# Computed changes at a nanobody interface on a Shewanella DUF1488 protein

A helix lysine is the most distinctive feature of this site. Three separate parts of the starting binder crowd around it: the first two binding loops and a framework arginine. The target is a DUF1488 domain-containing protein from Shewanella, and the binder is a nanobody of 126 residues. Structures and binding outcomes alike are computed by a prediction model, not measured.

Target sequence: MNQNLIFGDDVTALESAVRFSAQQQGQVIQCLISFSSLTKLSSLLVTVNNAVTVFEQIRFDIEELAEKAIKDELFEDDGSILL

Starting binder sequence: QVQLVESGGGLVQAGGSLRLSCAVSGRFFALFNSGWFRQAPGKEREFVATIRSIDDSTLYADSVKGRFTISRDTAKNMVFLQMNSLKIEDTALYYCAVGHHFTKAPLYSEEQYEYWGQGTQVTVSS

Predicted structure:
Amino acid sequence: MNQNLIFGDDVTALESAVRFSAQQQGQVIQCLISFSSLTKLSSLLVTVNNAVTVFEQIRFDIEELAEKAIKDELFEDDGSILL
Amino acid sequence: QVQLVESGGGLVQAGGSLRLSCAVSGRFFALFNSGWFRQAPGKEREFVATIRSIDDSTLYADSVKGRFTISRDTAKNMVFLQMNSLKIEDTALYYCAVGHHFTKAPLYSEEQYEYWGQGTQVTVSS
């Protein structure tokens, strides 16, 4: 059950991914979604210039994917989630 | 909820061709790795082909290389398997399978694929 996940407003475009965060029972989980994944989900070509805008357009879909990865415990070695 | 429905199976003579289709429900299809597996009577299910969601690169079992082609249409949520130069040993129940791109399993492994269809029968006659 991941019903206690809360997603933050700290959405940042990096070189090839968008960084965002989730919180589960007080613990912050760093999440990344690659521009390639954003492009495939949105059907829009994603670059650093439009990445945050595209993220926000499909935020709920991205959050659903992050919840799945967290539920399945698919953390990277540093504790982050990479989508 | 992800549902997969295969179609296009049937009876074909050796040397012939068939094209299998798989309709995949849901809005995450563009990010699924998609694969085909097959099971002949009395044998374990075996890997046939996969297409990787991130770059559309493909991987084939040695037994089908050069004869089978996997492809997909992300706008229509479809996966295809073009099967040419069919042999009697290709007779099997063919399953479509998809899994999230972030799944940590090899592309040829059944563990990569969380969602499976019911299969479509391909029978190759001499």

Residues are numbered sequentially along each chain. The central lysine is target K40. Binder A30 and L31 (CDR1) lie against it, the backbone of S53 (CDR2) hydrogen-bonds to it, and framework R72 sits close by with the same charge. To one side, target D61 and E64 form an acidic patch facing binder R27. To the other, CDR3 reaches K68, A69, L74 and L83, with F102 buried among them.

Each round tests its changes on the working design, which is replaced only when a variant is predicted to bind better.

## Round 1: L31F + H100F

The L31F + H100F variant is scored against the working design, and its binding is predicted to be worse. The starting design stays. In CDR1, L31 packs on target S37, K40 and L41; F31 keeps S37 and L41, reaches L65 and gives up K40. In CDR3, F100 adds L65 to the K68 contact made by H100. Nearby, H101 loses L83. Both new rings find greasy surface, so the contacts do not clearly explain the result.

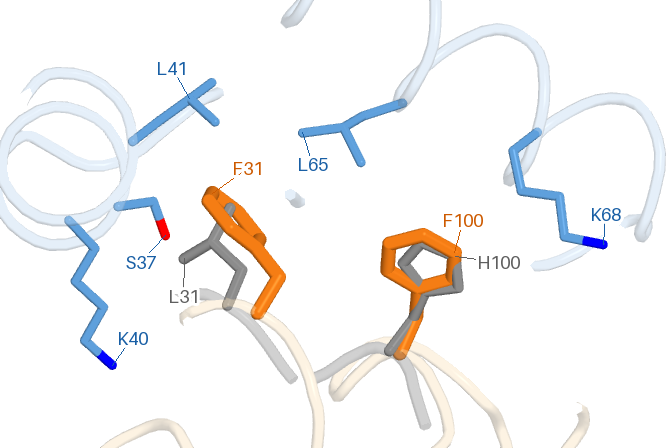
Close-up of L31F + H100F near target K40, L41, L65 and K68, with old side chains gray, new ones orange and target residues blue. In every panel, a dashed line is a polar contact in that particular model; some don't hold up in repeat predictions, and the text doesn't count them.

## Round 2: L31G + K104R

Binding with L31G + K104R is predicted to worsen greatly, and the working design is unchanged. L31 covers S37, K40 and L41, while CDR3 K104 forms a salt bridge with target E76 and its side chain hydrogen-bonds to the backbone of F75. The model places neither replacement reliably. Glycine has no side chain to cover the helix, a likely part of the loss, but the effect of arginine cannot be separated from it.

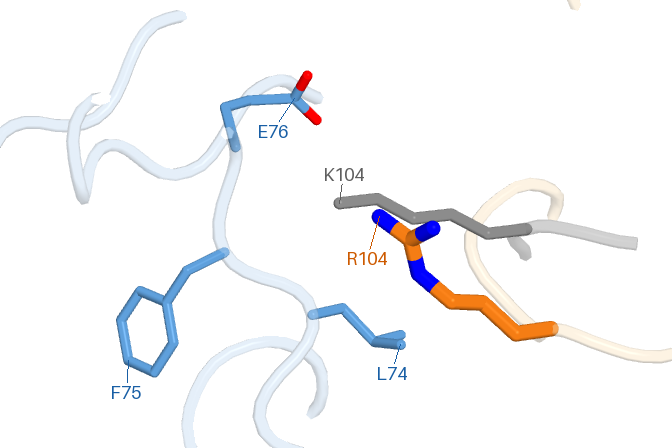
Close-up of K104R near target L74, F75 and E76.

## Round 3: R27K + T103R

Probably, R27K + T103R leaves the binder binding the target more tightly, according to the model. Both changes are carried forward. In CDR1, K27 keeps everything R27 has: packing on D61 and salt bridges with D61 and E64. In CDR3, T103 has no steady target contact, whereas R103 forms a salt bridge with D72. That new pairing of opposite charges is the likelier source of the gain, though the changes are not tested apart.

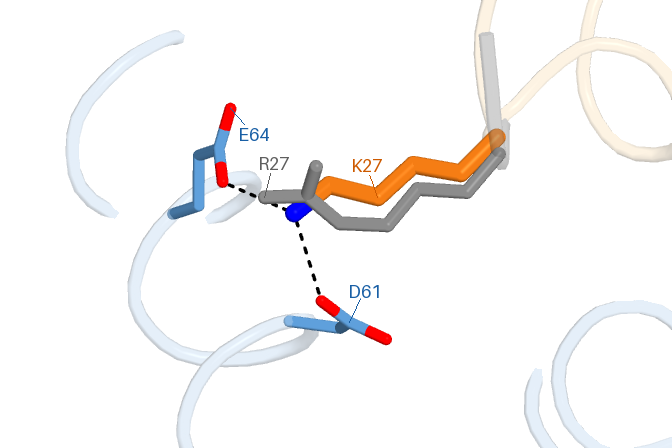
Close-up of R27K near target D61 and E64.

## Round 4: L31K + F102W

Predicted affinity class for L31K + F102W: severely compromised. The working design stays. L31 lies on S37, K40 and L41, and F102 fills a CDR3 contact with K68, A69, L74 and L83. Neither new side chain settles into a dependable position. A lysine at 31 would bring positive charge towards K40, which may contribute; the larger tryptophan may also fit poorly, but the pair leaves this open.

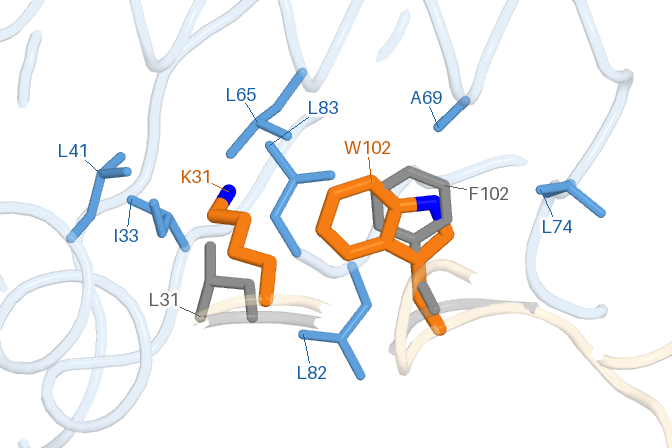
Close-up of L31K + F102W laid onto the earlier design's pose, near target L41, L65, A69, L74 and L83.

## Round 5: S53W + I54D

The S53W + I54D variant is scored against the working design, and its binding is predicted to be better. Both CDR2 changes are kept. S53 offers only a backbone hydrogen bond to K40; W53 instead packs on S36, S37 and K40. I54 grazes S36 and K40, and D54 takes over the backbone hydrogen bond to K40. The broad aromatic surface of tryptophan plausibly helps, with an acid near the lysine as a possible second benefit.

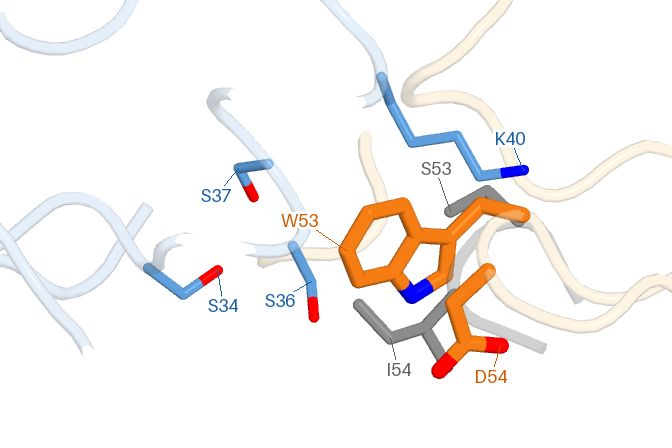
Close-up of S53W + I54D near target S36, S37 and K40.

## Round 6: F28W + W53N

Binding with F28W + W53N is predicted to worsen greatly, so neither change is adopted. In CDR1, W28 retains all the contacts of F28, on L41, D61, E64 and L65. In CDR2, N53 loses the packing on S36, S37 and K40. It regains a backbone hydrogen bond to K40, but the one from D54 disappears. Losing the large aromatic surface at 53 is the more visible cost, although F28W is not cleared by this pair.

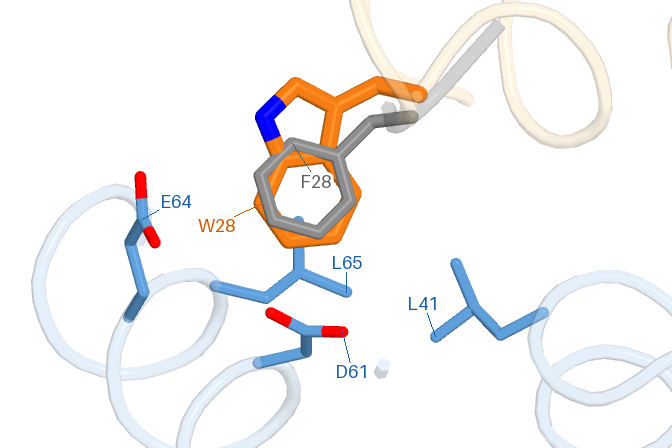
Close-up of F28W near target L41, D61, E64 and L65.

## Round 7: N33D + H100F

Probably, N33D + H100F leaves the binder binding the target more tightly, again as a prediction. Both changes join the working design. Position 33, in CDR1, has no steady target contact before or after. F100 adds L65 to the K68 contact of H100, while L31 lets go of K40. Extra nonpolar contact with L65 may favor phenylalanine, but H100F also appears in the weaker pair of round 1, and the contribution of N33D is unexplained.

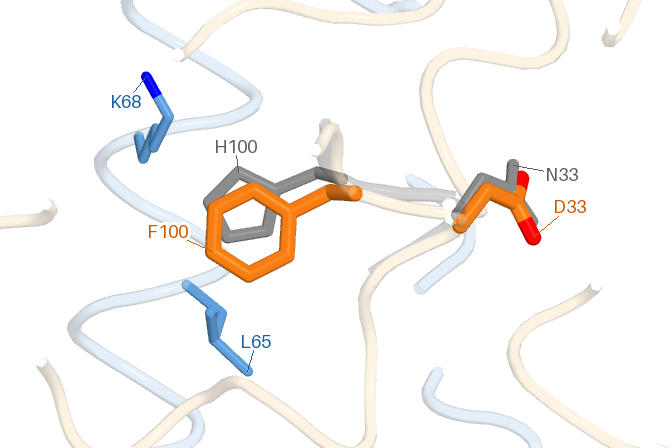
Close-up of N33D + H100F near target L65 and K68.

## Round 8: K27D + L31K

Predicted affinity class for K27D + L31K: severely compromised. The working design is retained. K27 is paired with D61 and E64, and L31 now packs on S37 alone. Neither replacement is placed with confidence. Aspartate at 27 puts negative charge opposite two acids, which probably repels; lysine at 31, close to K40, may add a second mismatch.

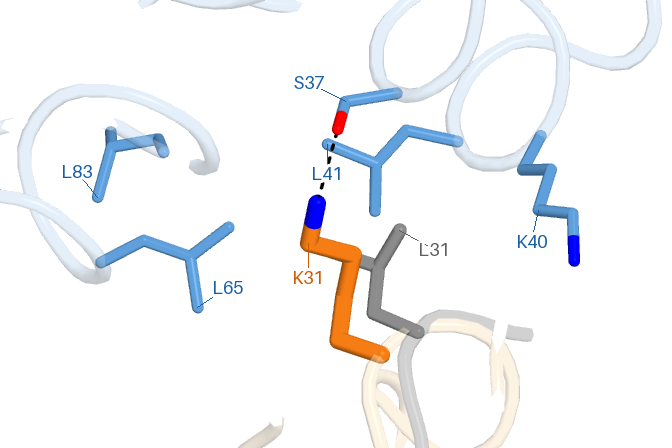
Close-up of L31K near target S37, K40, L41 and L65.

## Round 9: F100D + F102W

The F100D + F102W variant is scored against the working design, and its binding is predicted to be worse. It is set aside. D100 gains a salt bridge with K68 but sits near the like-charged D72 and loses L65. W102 keeps L65 and L83 while losing A69 and L74. The new salt bridge apparently does not repay the lost nonpolar contact, and the two losses cannot be weighed separately.

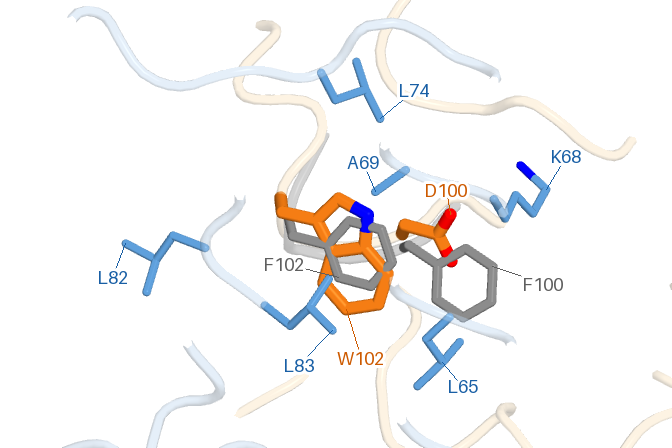
Close-up of F100D + F102W near target L65, K68, A69, L74 and L83.

## Round 10: F100M + R103Y

Binding with F100M + R103Y is predicted to worsen, leaving the working design as it is. M100 holds L65 but not K68. Y103 hydrogen-bonds to K68 and D72 and packs on K68 and L74, whereas R103 has a salt bridge with D72, packing on L74 and an unfavorable closeness to K68. Tyrosine's neutral contacts may not make up for the lost charge pairing, though methionine may share the blame.

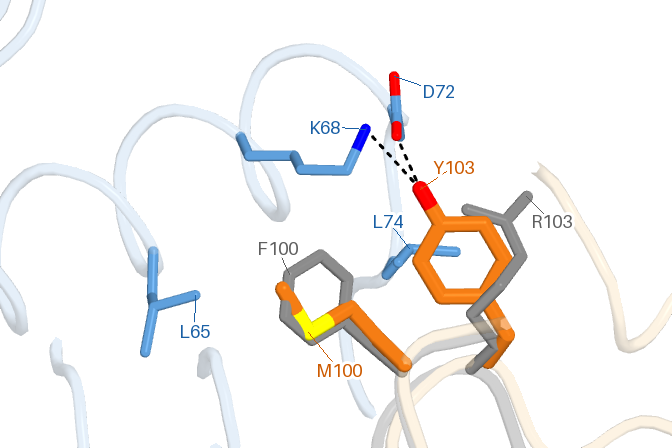
Close-up of F100M + R103Y near target L65, K68, D72 and L74.

## Round 11: D54N + F102L

Probably, D54N + F102L leaves the binder binding the target much less tightly, by prediction. Neither change is kept. N54 loses the backbone hydrogen bond to K40 and only grazes it. L102 still meets L74 and L83 but gives up L65 and A69. W53 also loses S36, and H101 loses its hydrogen bond to S37. Leucine's smaller, non-aromatic side chain likely fills the pocket less well, but the damage spans both loops.

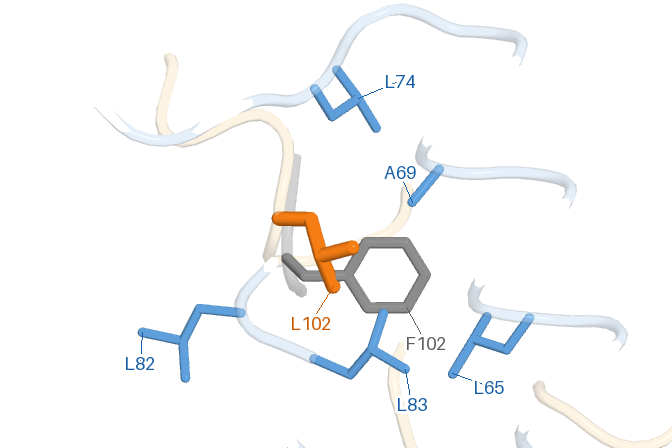
Close-up of F102L near target L65, A69, L74 and L83.

## Round 12: F102T + Y115D

Predicted affinity class for F102T + Y115D: severely compromised. The working design stands. T102 has only slight contact with L82 and L83, in place of the packing of F102 on L65, A69, L74 and L83. Y115, at the end of CDR3, grazes K68, and D115 makes no steady contact. L31 regains K40, while W53 loses S37. A small, polar threonine is poorly suited to this greasy pocket, the likeliest main cause.

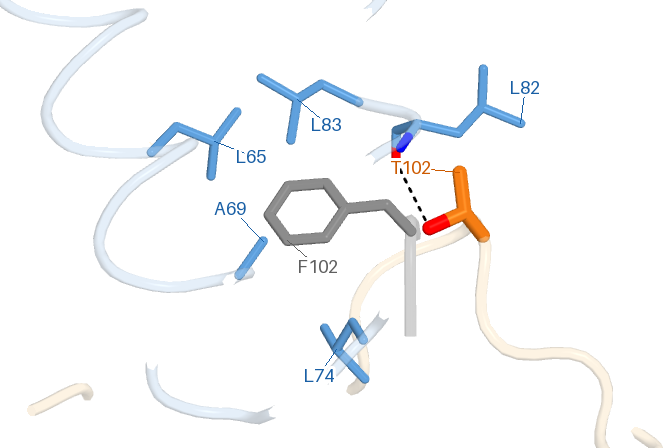
Close-up of F102T near target L65, A69, L74, L82 and L83.

## Round 13: L31F + K104H

The L31F + K104H variant is scored against the working design, and its binding is predicted to be far worse. It is dropped. F31 keeps S37 and adds L41 and L65, yet H104 loses the salt bridge with E76. W53 also loses S36, and H101 its hydrogen bond to S37. Histidine, often neutral, is a weaker partner for an acid than lysine, which may matter more than the contacts gained at 31.

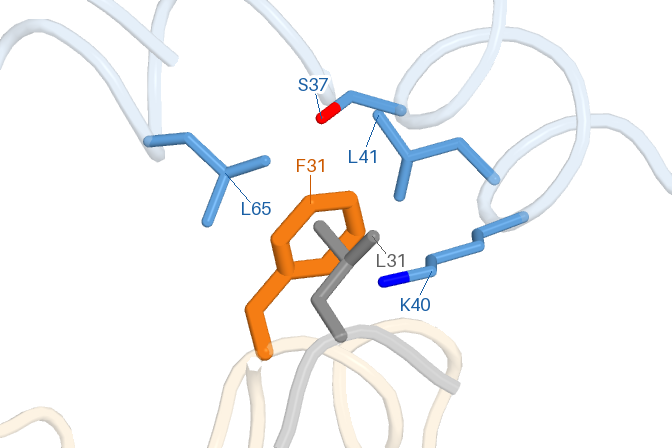
Close-up of L31F near target S37, K40, L41 and L65.

## Round 14: W53A + F100L

Binding with W53A + F100L is predicted to worsen, and the working design remains. A53 grazes K40 where W53 covers S36, S37 and K40. L100 keeps both contacts of F100, on L65 and K68. L31 regains K40, and R72 no longer crowds it. The lost surface at 53 is the clearest deficit, though leucine's part is not isolated.

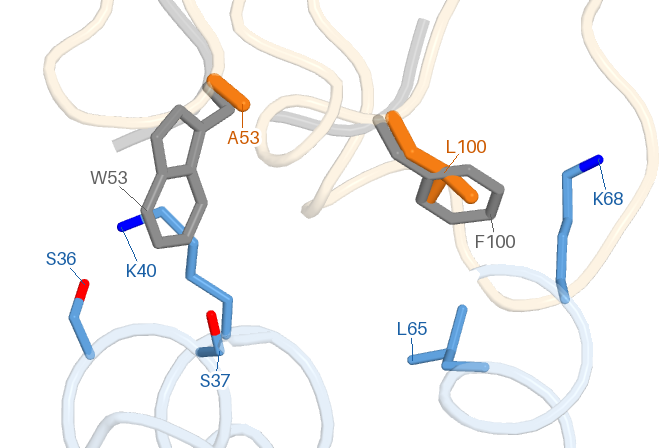
Close-up of W53A + F100L near target S36, S37, K40, L65 and K68.

## Round 15: K27I + E114V

Probably, K27I + E114V leaves the binder binding the target much less tightly, in the model's view. Neither change is carried on. I27 still packs on D61 but loses the salt bridges with D61 and E64. In CDR3, V114 loses the salt bridge of E114 with K68, though it also removes a like charge near D72. W53 loses S37. Uncharged side chains cannot replace these ionic pairs, a likely reason for the drop.

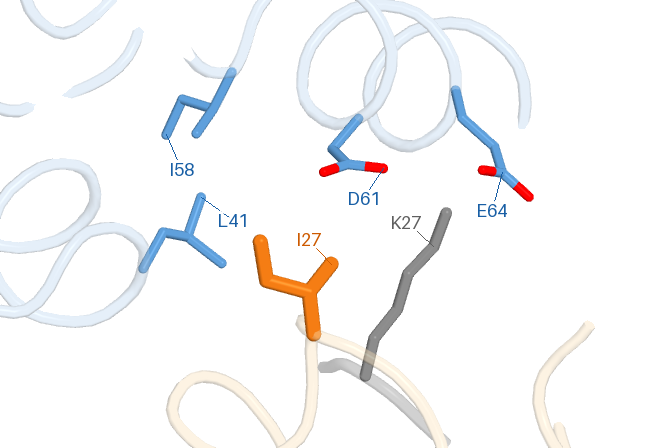
Close-up of K27I near target L41, D61 and E64.

## Round 16: F28I + H101A

Predicted affinity class for F28I + H101A: severely compromised. The working design is unchanged. I28 holds L41 and L65 but loses D61 and E64; A101 loses the hydrogen bond of H101 to S37. K27 also loses its salt bridge with E64. The smaller, non-aromatic isoleucine probably covers less of the site, while alanine cannot restore the polar contact.

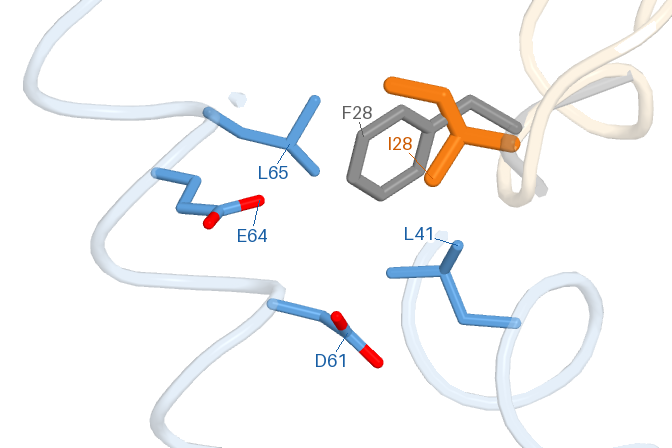
Close-up of F28I near target L41, D61, E64 and L65.

## Round 17: A30W + Y115Q

The A30W + Y115Q variant is scored against the working design, and its binding is predicted to be far worse. Neither change is adopted. W30 trades K40 for L41, Q115 loses a marginal touch on K68, and the whole binder shifts. F100 gains A69 and L74, but K27 loses D61 and F28 loses L41. The bulk of tryptophan at 30 may force the shift.

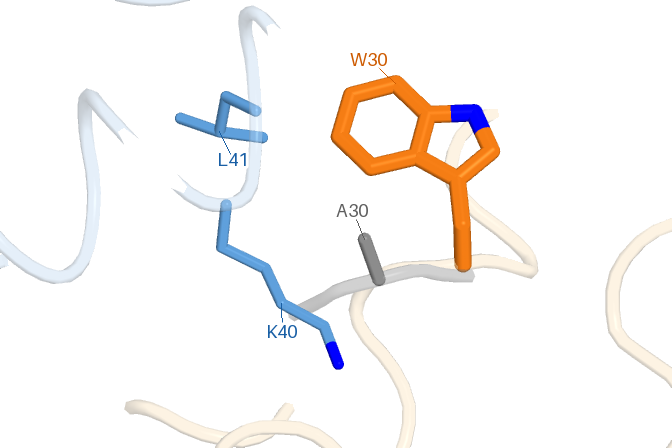
Close-up of A30W near target K40 and L41.

## The final design

The best design carries R27K, N33D, S53W, I54D, H100F and T103R, and is predicted to bind far better than the start.

Final binder sequence: QVQLVESGGGLVQAGGSLRLSCAVSGKFFALFDSGWFRQAPGKEREFVATIRWDDDSTLYADSVKGRFTISRDTAKNMVFLQMNSLKIEDTALYYCAVGFHFRKAPLYSEEQYEYWGQGTQVTVSS

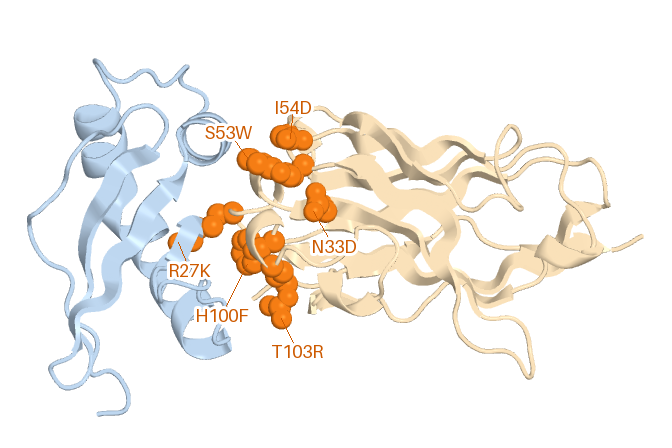
The whole final complex, with the target pale blue, the binder pale orange and the side chains that differ from the start as orange spheres.

## What this target wants from a binder

The predictions favor a binder that matches charge at the edges and fills the greasy center. Position 27 needs a positive side chain for D61 and E64; arginine and lysine make the same contacts, while the pairs containing aspartate or isoleucine fare badly. Position 103 suits arginine facing D72, 104 lysine facing E76, and 114 glutamate facing K68.

Phenylalanine is favored at 28 and 102. At 102, every pair bringing in tryptophan, leucine or threonine is predicted to be weaker. Position 100 favors phenylalanine over L65 and K68, but its benefit is never isolated. Around K40, the predictions favor tryptophan at 53, aspartate at 54, leucine at 31 and a small residue at 30. H101 is worth keeping for its hydrogen bond to S37.

The things to avoid are acids facing D61 and E64, added positive charge beside K40, and small or polar side chains in the pocket at 102. Since every round changes two residues, these remain preferences of the pairs tested, and the value of N33D stays unexplained.